Client: What kind of surface does this nanobody cover on its target, a CdiI C-terminal domain-containing protein from Enterobacterales?

The target is: MDNLLLSWSTLQNGGSEKYPSWERVNNLLHSLKINSGCVTIDYLDNEGYLLSELQVRMDNGIYLVTMLDENDEIFTFWDPTQSNDKIDILGDYWPARQLTKDFDFVVKVFKEFFDTGNVSKELLN

The starting binder is: QLQLVESGGGLVQAGGSMRLSCAASRNINRYTMGWHRQAPGKQRELVAKIFRRKPEYADSVKGRFTISRDNTKNTVYLQMNSLKVEDTAVYYCAADGKLSGLEYWGQGTQVTVSS

In silico complex, binder last:
């Protein structure tokens, strides 16, 4: 059994849950479409140490998706056709090129990470 | 914004022990978490930090202090043993994510070691 930890925070509520089902994760992602906030999946080893992590933050219909892999490398969505103008996402500023409005993309990334603990470089880089 | 709140400080006699806690407002598992301290009239200095399973310590506390984290509870701890008067300081919890370039800091908790 994978040591998964689901965490979420919105203006209205927050929490964490060990060993989440995909249905549970997907439900939280859908609630994020209308509630600014953050959803995180951690893969933990048997001693509780972090192996890898995927997080999405949503603010005003804009998503920031980031992954920390097992090799200490961080990956984001990246669209080089967008500007480097900074956009406020939950109080922190991020370049527009690292942000997406595509919810279906966010779900695809989360499903791949949920199933494997990683995400292909074609999705995050 | 990530908020960090320290607790557990107070007055302790030299040779004693004390445990500090840092509670985070959301998941901190991806951050390098650390404890820093600032004695009166001195610059803030790193005491201990931890990323994943690797702690690092300042030489002055090595063997006496232990940093740990609970990734299921958004909490970081500093166990301080064999306390000395020179450990007297305000202790701050810090989180460093590096990707955003931002550090997050608590407001600090006072530790006073009396002889």
């Amino acid at each position: 059994m994978d040591n998964l930890l689901l965490s979420w925070s919105t203006l209205q509520n927050g929490g964490s849950e060990k060993y989440p089902s995909w249905e549970r994760v997907n439900n939280l992602l859908h609630s994020l479409k209308i509630n600014s906030g953050c959803v995180t999946i951690d893969y933990l080893d048997n001693e509780g140490y972090l192996l890898s992590e995927l997080q999405v933050r949503m603010d005003n219909g804009i998503y920031l998706v980031t992954m920390l892999d097992e090799n200490d490398e961080i990956f984001t969505f990246w669209d080089p056709t967008q500007s480097n103008d900074k956009i406020d996402i939950l109080g922190d500023y991020w370049p527009a090129r690292q942000l997406t409005k595509d919810f279906d993309f966010v779900v695809k990334v989360f499903k791949e990470f949920f199933d494997t603990g990683n995400v292909s470089k074609e999705l995050l880089n | 914004q990530l908020q960090l709140v320290e607790s557990g400080g107070g007055l302790v006699q030299a040779g004693g022990s004390m445990r500090l806690s840092c509670a985070a407002s959301r998941n901190i598992n991806r951050y390098t978490m650390g404890w820093h301290r600032q004695a009166p009239g001195k610059q803030r200095e790193l005491v201990a930090k931890i990323f994943r399973r690797k702690p690092e310590y300042a030489d002055s506390v090595k063997g006496r202090f232990t940093i740990s984290r609970d990734n299921t509870k958004n909490t970081v701890y500093l166990q301080m043993n064999s306390l000395k008067v020179e450990d007297t300081a305000v202790y701050y919890c810090a989180a460093d994510g590096k990707l955003s370039g931002l550090e997050y800091w608590g407001q600090g908790t006072q530790v006073t070691v009396s002889s």

Consultant: Mostly strands, where acidic side chains mix with hydrophobic ones. Numbering each chain sequentially, the binder's CDR1 lies near target D42 and E53, CDR2 near D45, Y49 and D72, and CDR3 near T66, I74 and W94. All structures and binding outcomes here are computed, not measured.

Client: How does D96R alter the way the binder recognises the target?

Consultant: Predicted recognition improves, making this the running best. Neither side chain at this CDR3 position holds a steady target contact. Elsewhere, binder N27 gains a hydrogen bond to target S16, and binder R30 a hydrogen bond to S7 and a salt bridge to D42, while binder F51 leaves D72. Added positive charge may suit this acidic surface.

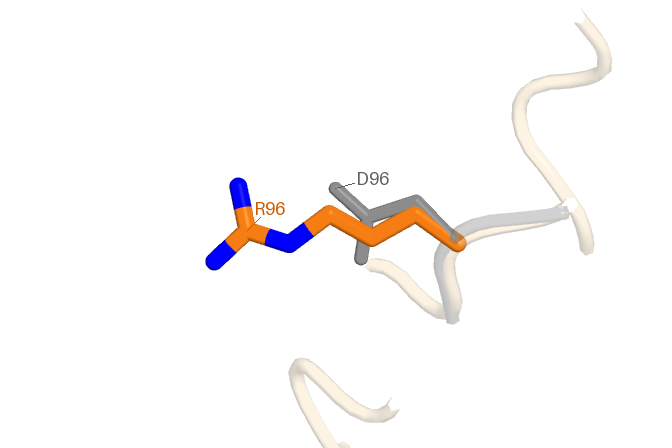
D96R, with the old side chain gray and the new orange; target residues, otherwise blue, are too distant to appear. These views use one predicted model apiece and draw its polar contacts as dashes; only those that persist from model to model count as bonds in the text.

Client: How does N29P+S100T compare with the running best?

Consultant: It probably outperforms it, and both mutations carry forward. In CDR1, P29 keeps the packing against target L44 but loses a hydrogen bond to the G48 backbone. In CDR3, T100 only grazes target Q55, R57 and D92, as serine does. Proline may steady the loop, but neither mutation can be credited alone.

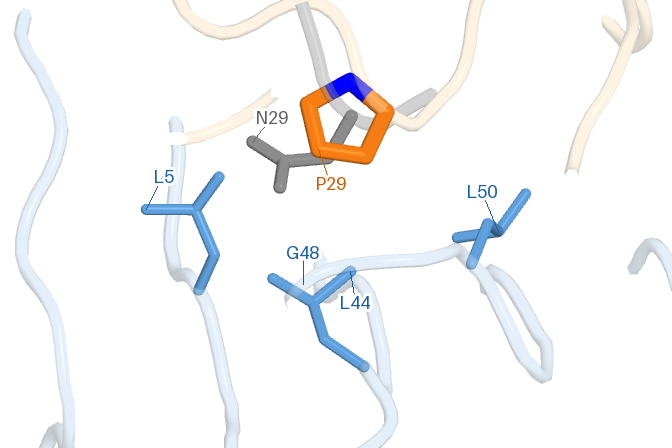
N29P beside target L5, L44, G48 and L50.

Client: Is the P55T+L102A variant a tighter or a looser binder?

Consultant: Looser, by prediction. Neither CDR2 position 55 nor CDR3 position 102 has a steady target contact before or after, so contacts don't explain the drop.

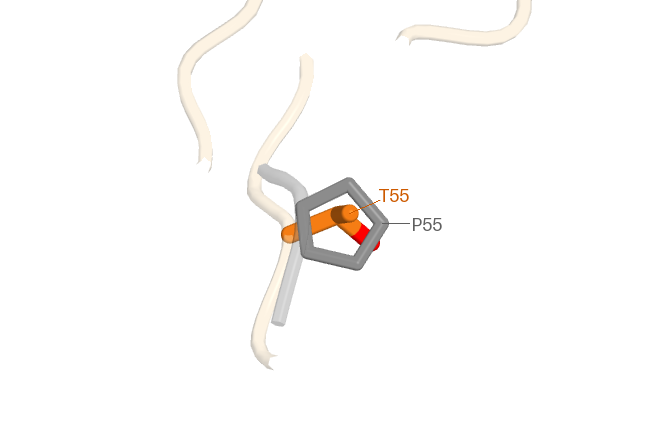
P55T, with no target residue near enough to draw.

Client: Is the binder worse after R26T?

Consultant: No, it is predicted to bind better and becomes the running best. In CDR1, R26 has no lasting contact, while T26 just brushes target S16. That is too little to explain the gain.

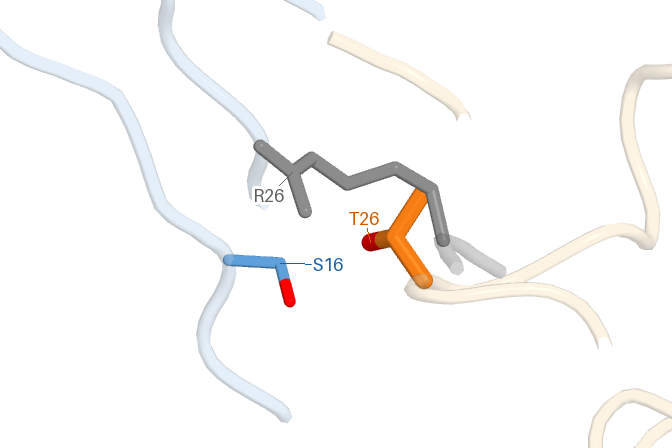
R26T beside target S16.

Client: Is R30K+R53S bad news for binding?

Consultant: Yes, predicted binding is far worse. In CDR1, K30 still rests against target D42 and E53 but loses both salt bridges and the hydrogen bond to S7. In CDR2, S53 keeps target Y49 but loses the salt bridges to D45 and E47. Either set of losses could be responsible.

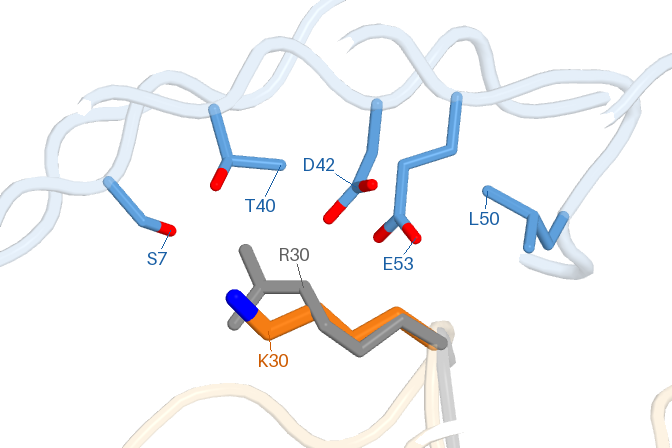
R30K among target S7, T40, D42, L50 and E53.

Client: What does R53Y do to recognition?

Consultant: Modelled recognition is about unchanged, so R53 stays. Tyrosine gives up both salt bridges, but packs against target D45 and Y49 and hydrogen-bonds to D45. Its ring and hydroxyl may make up for the missing charge.

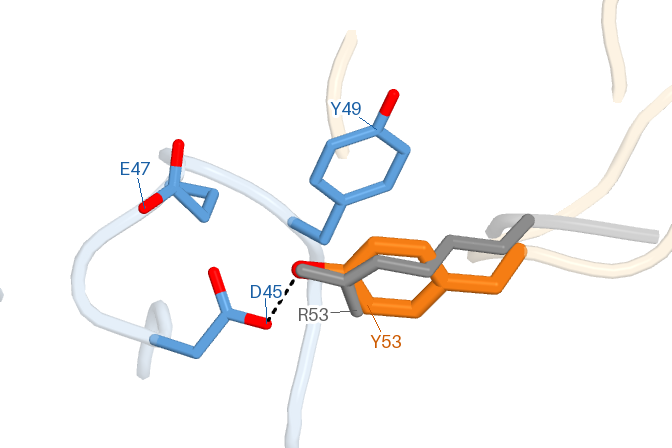
R53Y beside target D45, E47 and Y49.

Client: Evaluate P29M+L99V against the running best.

Consultant: It probably underperforms by a wide margin. M29 adds target L5 to its L44 contact. In CDR3, the shorter V99 keeps target T66 and I74 and gains W94, but loses E53 and L68. Binder N27 and R30 also lose their hydrogen bonds. A more flexible CDR1 or a poorer CDR3 fit could contribute.

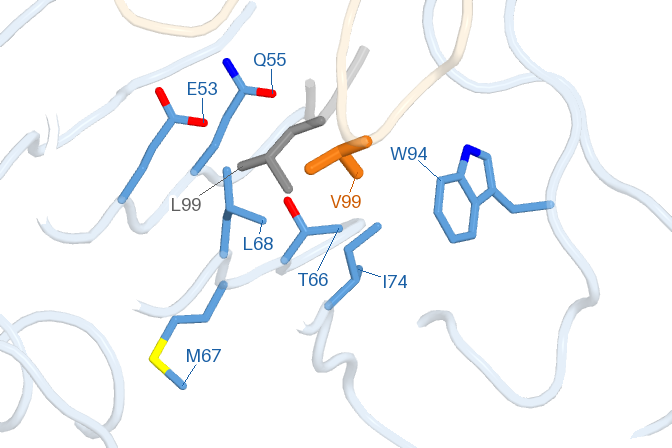
L99V among target E53, T66, L68, I74 and W94.

Client: Does N27F+R53F make binding tighter or looser?

Consultant: Much looser, in the prediction. In CDR1, F27 still touches target L5 but cannot hydrogen-bond to S16. F53 keeps target Y49 without the salt bridges to D45 and E47. Lost polar contacts are a plausible cause, though each mutation's share is unknown.

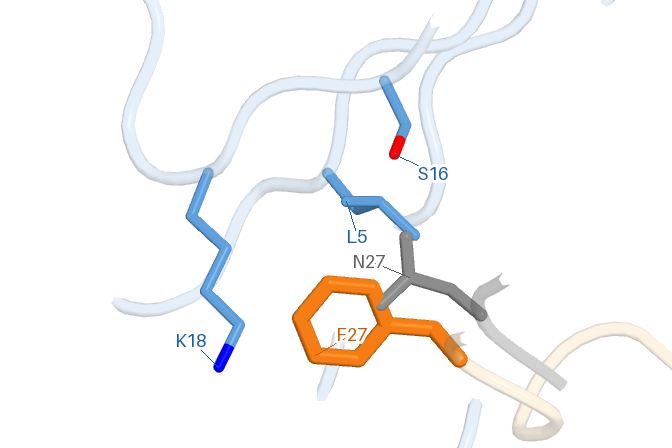
N27F beside target L5, S16 and K18.

Client: Does F51K make this a worse binder?

Consultant: Yes, it is expected to bind worse. In CDR2, F51 lies against target L50 and L68, and lysine trades those contacts for a salt bridge to D72. Covering the two leucines seems to be worth more than another charge pair.

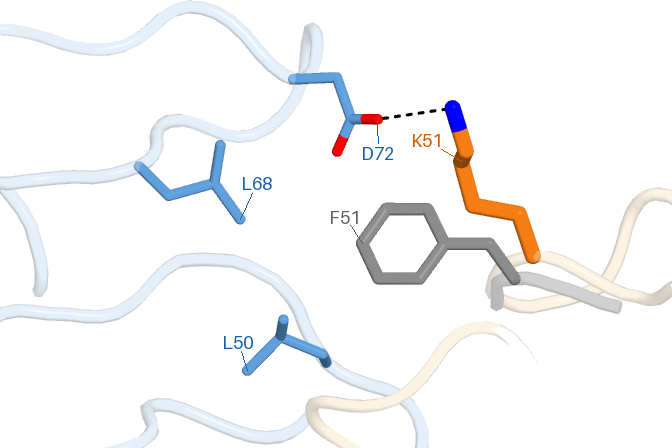
F51K beside target L50, L68 and D72.

Client: Would R53L be bad news?

Consultant: Yes, the predicted loss is large. Leucine retains target Y49 but offers nothing polar to D45 or E47, and binder framework residue N71 stops packing against target G48. Hydrophobic bulk appears to be a poor match for these carboxylates.

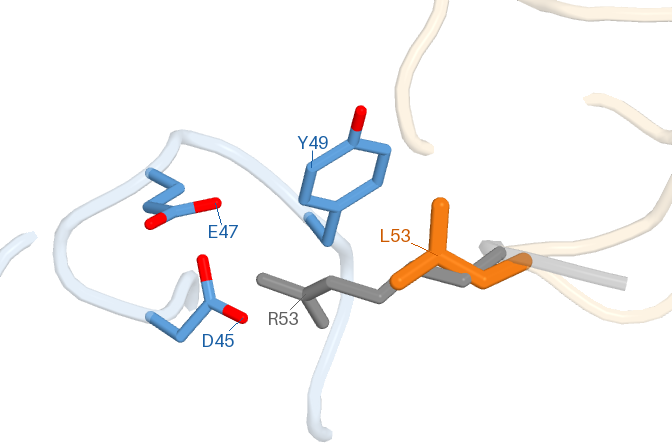
R53L beside target D45, E47 and Y49.

Client: How does recognition change with L99Q?

Consultant: It is predicted to worsen. Leucine packs against target E53, T66, L68 and I74. Glutamine keeps T66 and L68 and forms hydrogen bonds to E53 and T66, but loses I74. Those bonds may not repay the cost of taking an amide out of water.

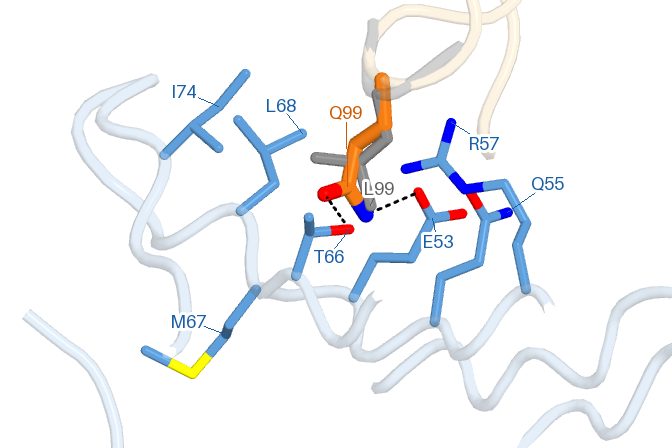
L99Q among target E53, T66, L68 and I74.

Client: How does L99F measure up to the running best?

Consultant: It probably falls short. Phenylalanine keeps target T66, L68 and I74 and adds W94 and a backbone hydrogen bond to R57, but loses E53. Despite new polar contacts elsewhere, binder R30 loses its bonds to target S7 and D42. The larger ring may shift how the binder sits.

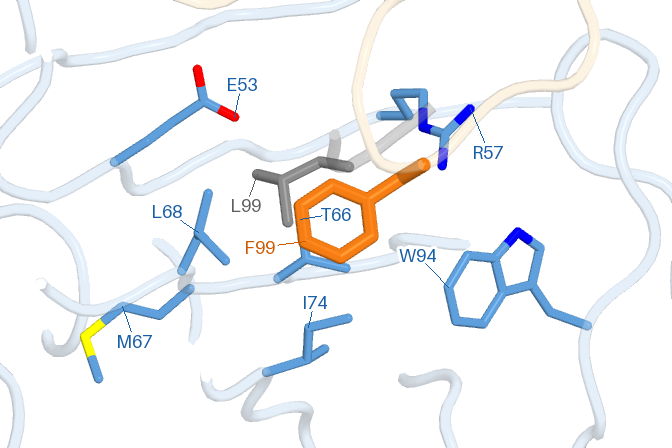
L99F among target E53, R57, T66, L68, I74 and W94.

Client: Is the T100P variant tighter or looser?

Consultant: Neither; predicted affinity is about the same, so T100 stays. Where threonine only skims the surface, proline packs against target R57, T66 and W94 and makes a backbone hydrogen bond to Q55. Binder R30, however, loses target S7 and D42, which may cancel the gain.

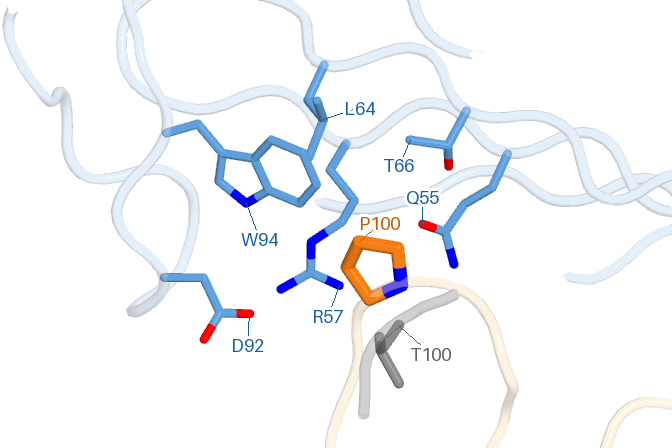
T100P among target Q55, R57, T66, D92 and W94.

Client: Is binding worse with L99P?

Consultant: Yes, far worse in the model. Like valine, proline touches target T66, I74 and W94 but loses E53 and L68. Binder R30 again loses target S7 and D42. Shorter reach and a constrained backbone may both matter.

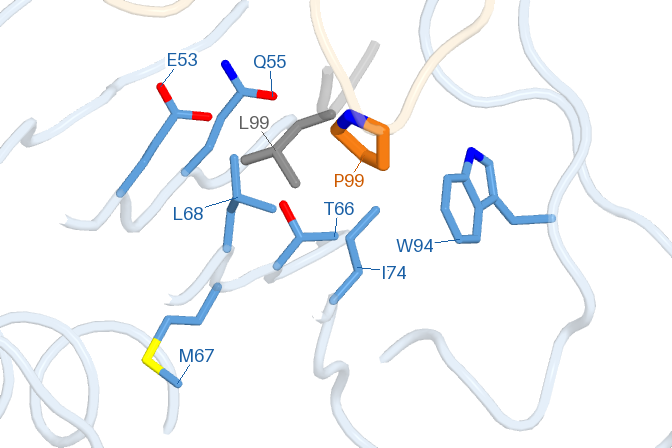
L99P among target E53, T66, L68, I74 and W94.

Client: Is R53A bad news for the binder?

Consultant: Yes, computed binding is worse. Alanine keeps target Y49 and loses both salt bridges, which again suggests that this spot needs a polar partner. The drop is smaller than with leucine, perhaps because alanine leaves more room for water around the acids.

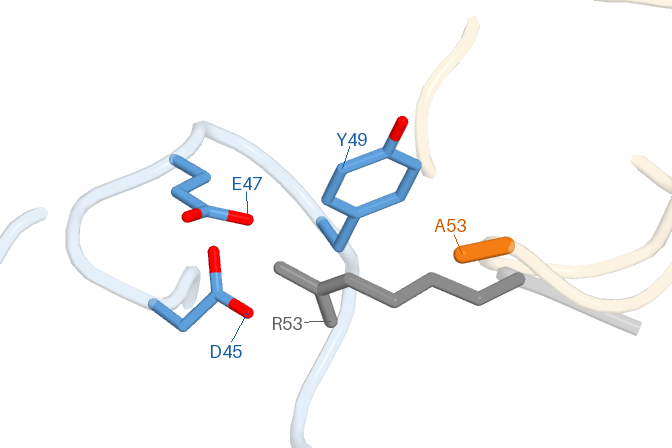
R53A beside target D45, E47 and Y49.

Client: How does R52G affect recognition?

Consultant: Predicted recognition worsens greatly. In CDR2, R52 hydrogen-bonds to the target backbone at L50, L51 and D69, lies against E70 and forms a salt bridge with D72. The glycine variant cannot be placed reliably, so its contacts are unknown, but losing that network is a likely cause.

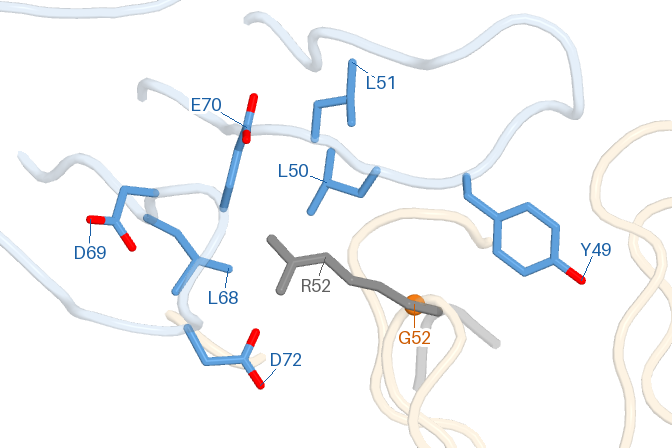
R52G with target L50, L51, D69, E70 and D72.

Client: Which variant ranks highest overall?

Consultant: The one carrying R26T+N29P+D96R+S100T. It is predicted to bind far better than the start, with a confidently modelled interface.

Its sequence is: QLQLVESGGGLVQAGGSMRLSCAASTNIPRYTMGWHRQAPGKQRELVAKIFRRKPEYADSVKGRFTISRDNTKNTVYLQMNSLKVEDTAVYYCAARGKLTGLEYWGQGTQVTVSS

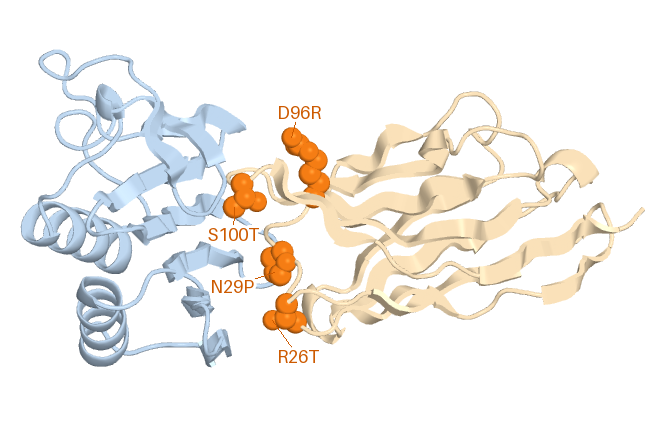
The final complex, with the target pale blue, the binder pale orange and side chains that differ from the start as orange spheres.

Client: So what does this target want from a binder?

Consultant: The predictions favor arginines facing its acids: binder R30 at target D42 and E53, R52 at D72 and the nearby backbone, and R53 at D45 and E47. Tyrosine, which still bonds to D45, does about as well at 53. They also favor well-fitted hydrophobic side chains, with binder F51 on target L50 and L68, and binder L99 on T66, L68 and I74.

Around these, they prefer binder R96, T26 and the P29 and T100 pair. Binder N27 seems worth keeping, though its support, like that for R30, comes from a double mutation. They argue against removing the side chain at 52, putting a purely nonpolar one at 53, trading F51 for lysine, or making 99 shorter, bulkier or polar. New contacts show no predicted benefit in the variants where R30 loses some of its own.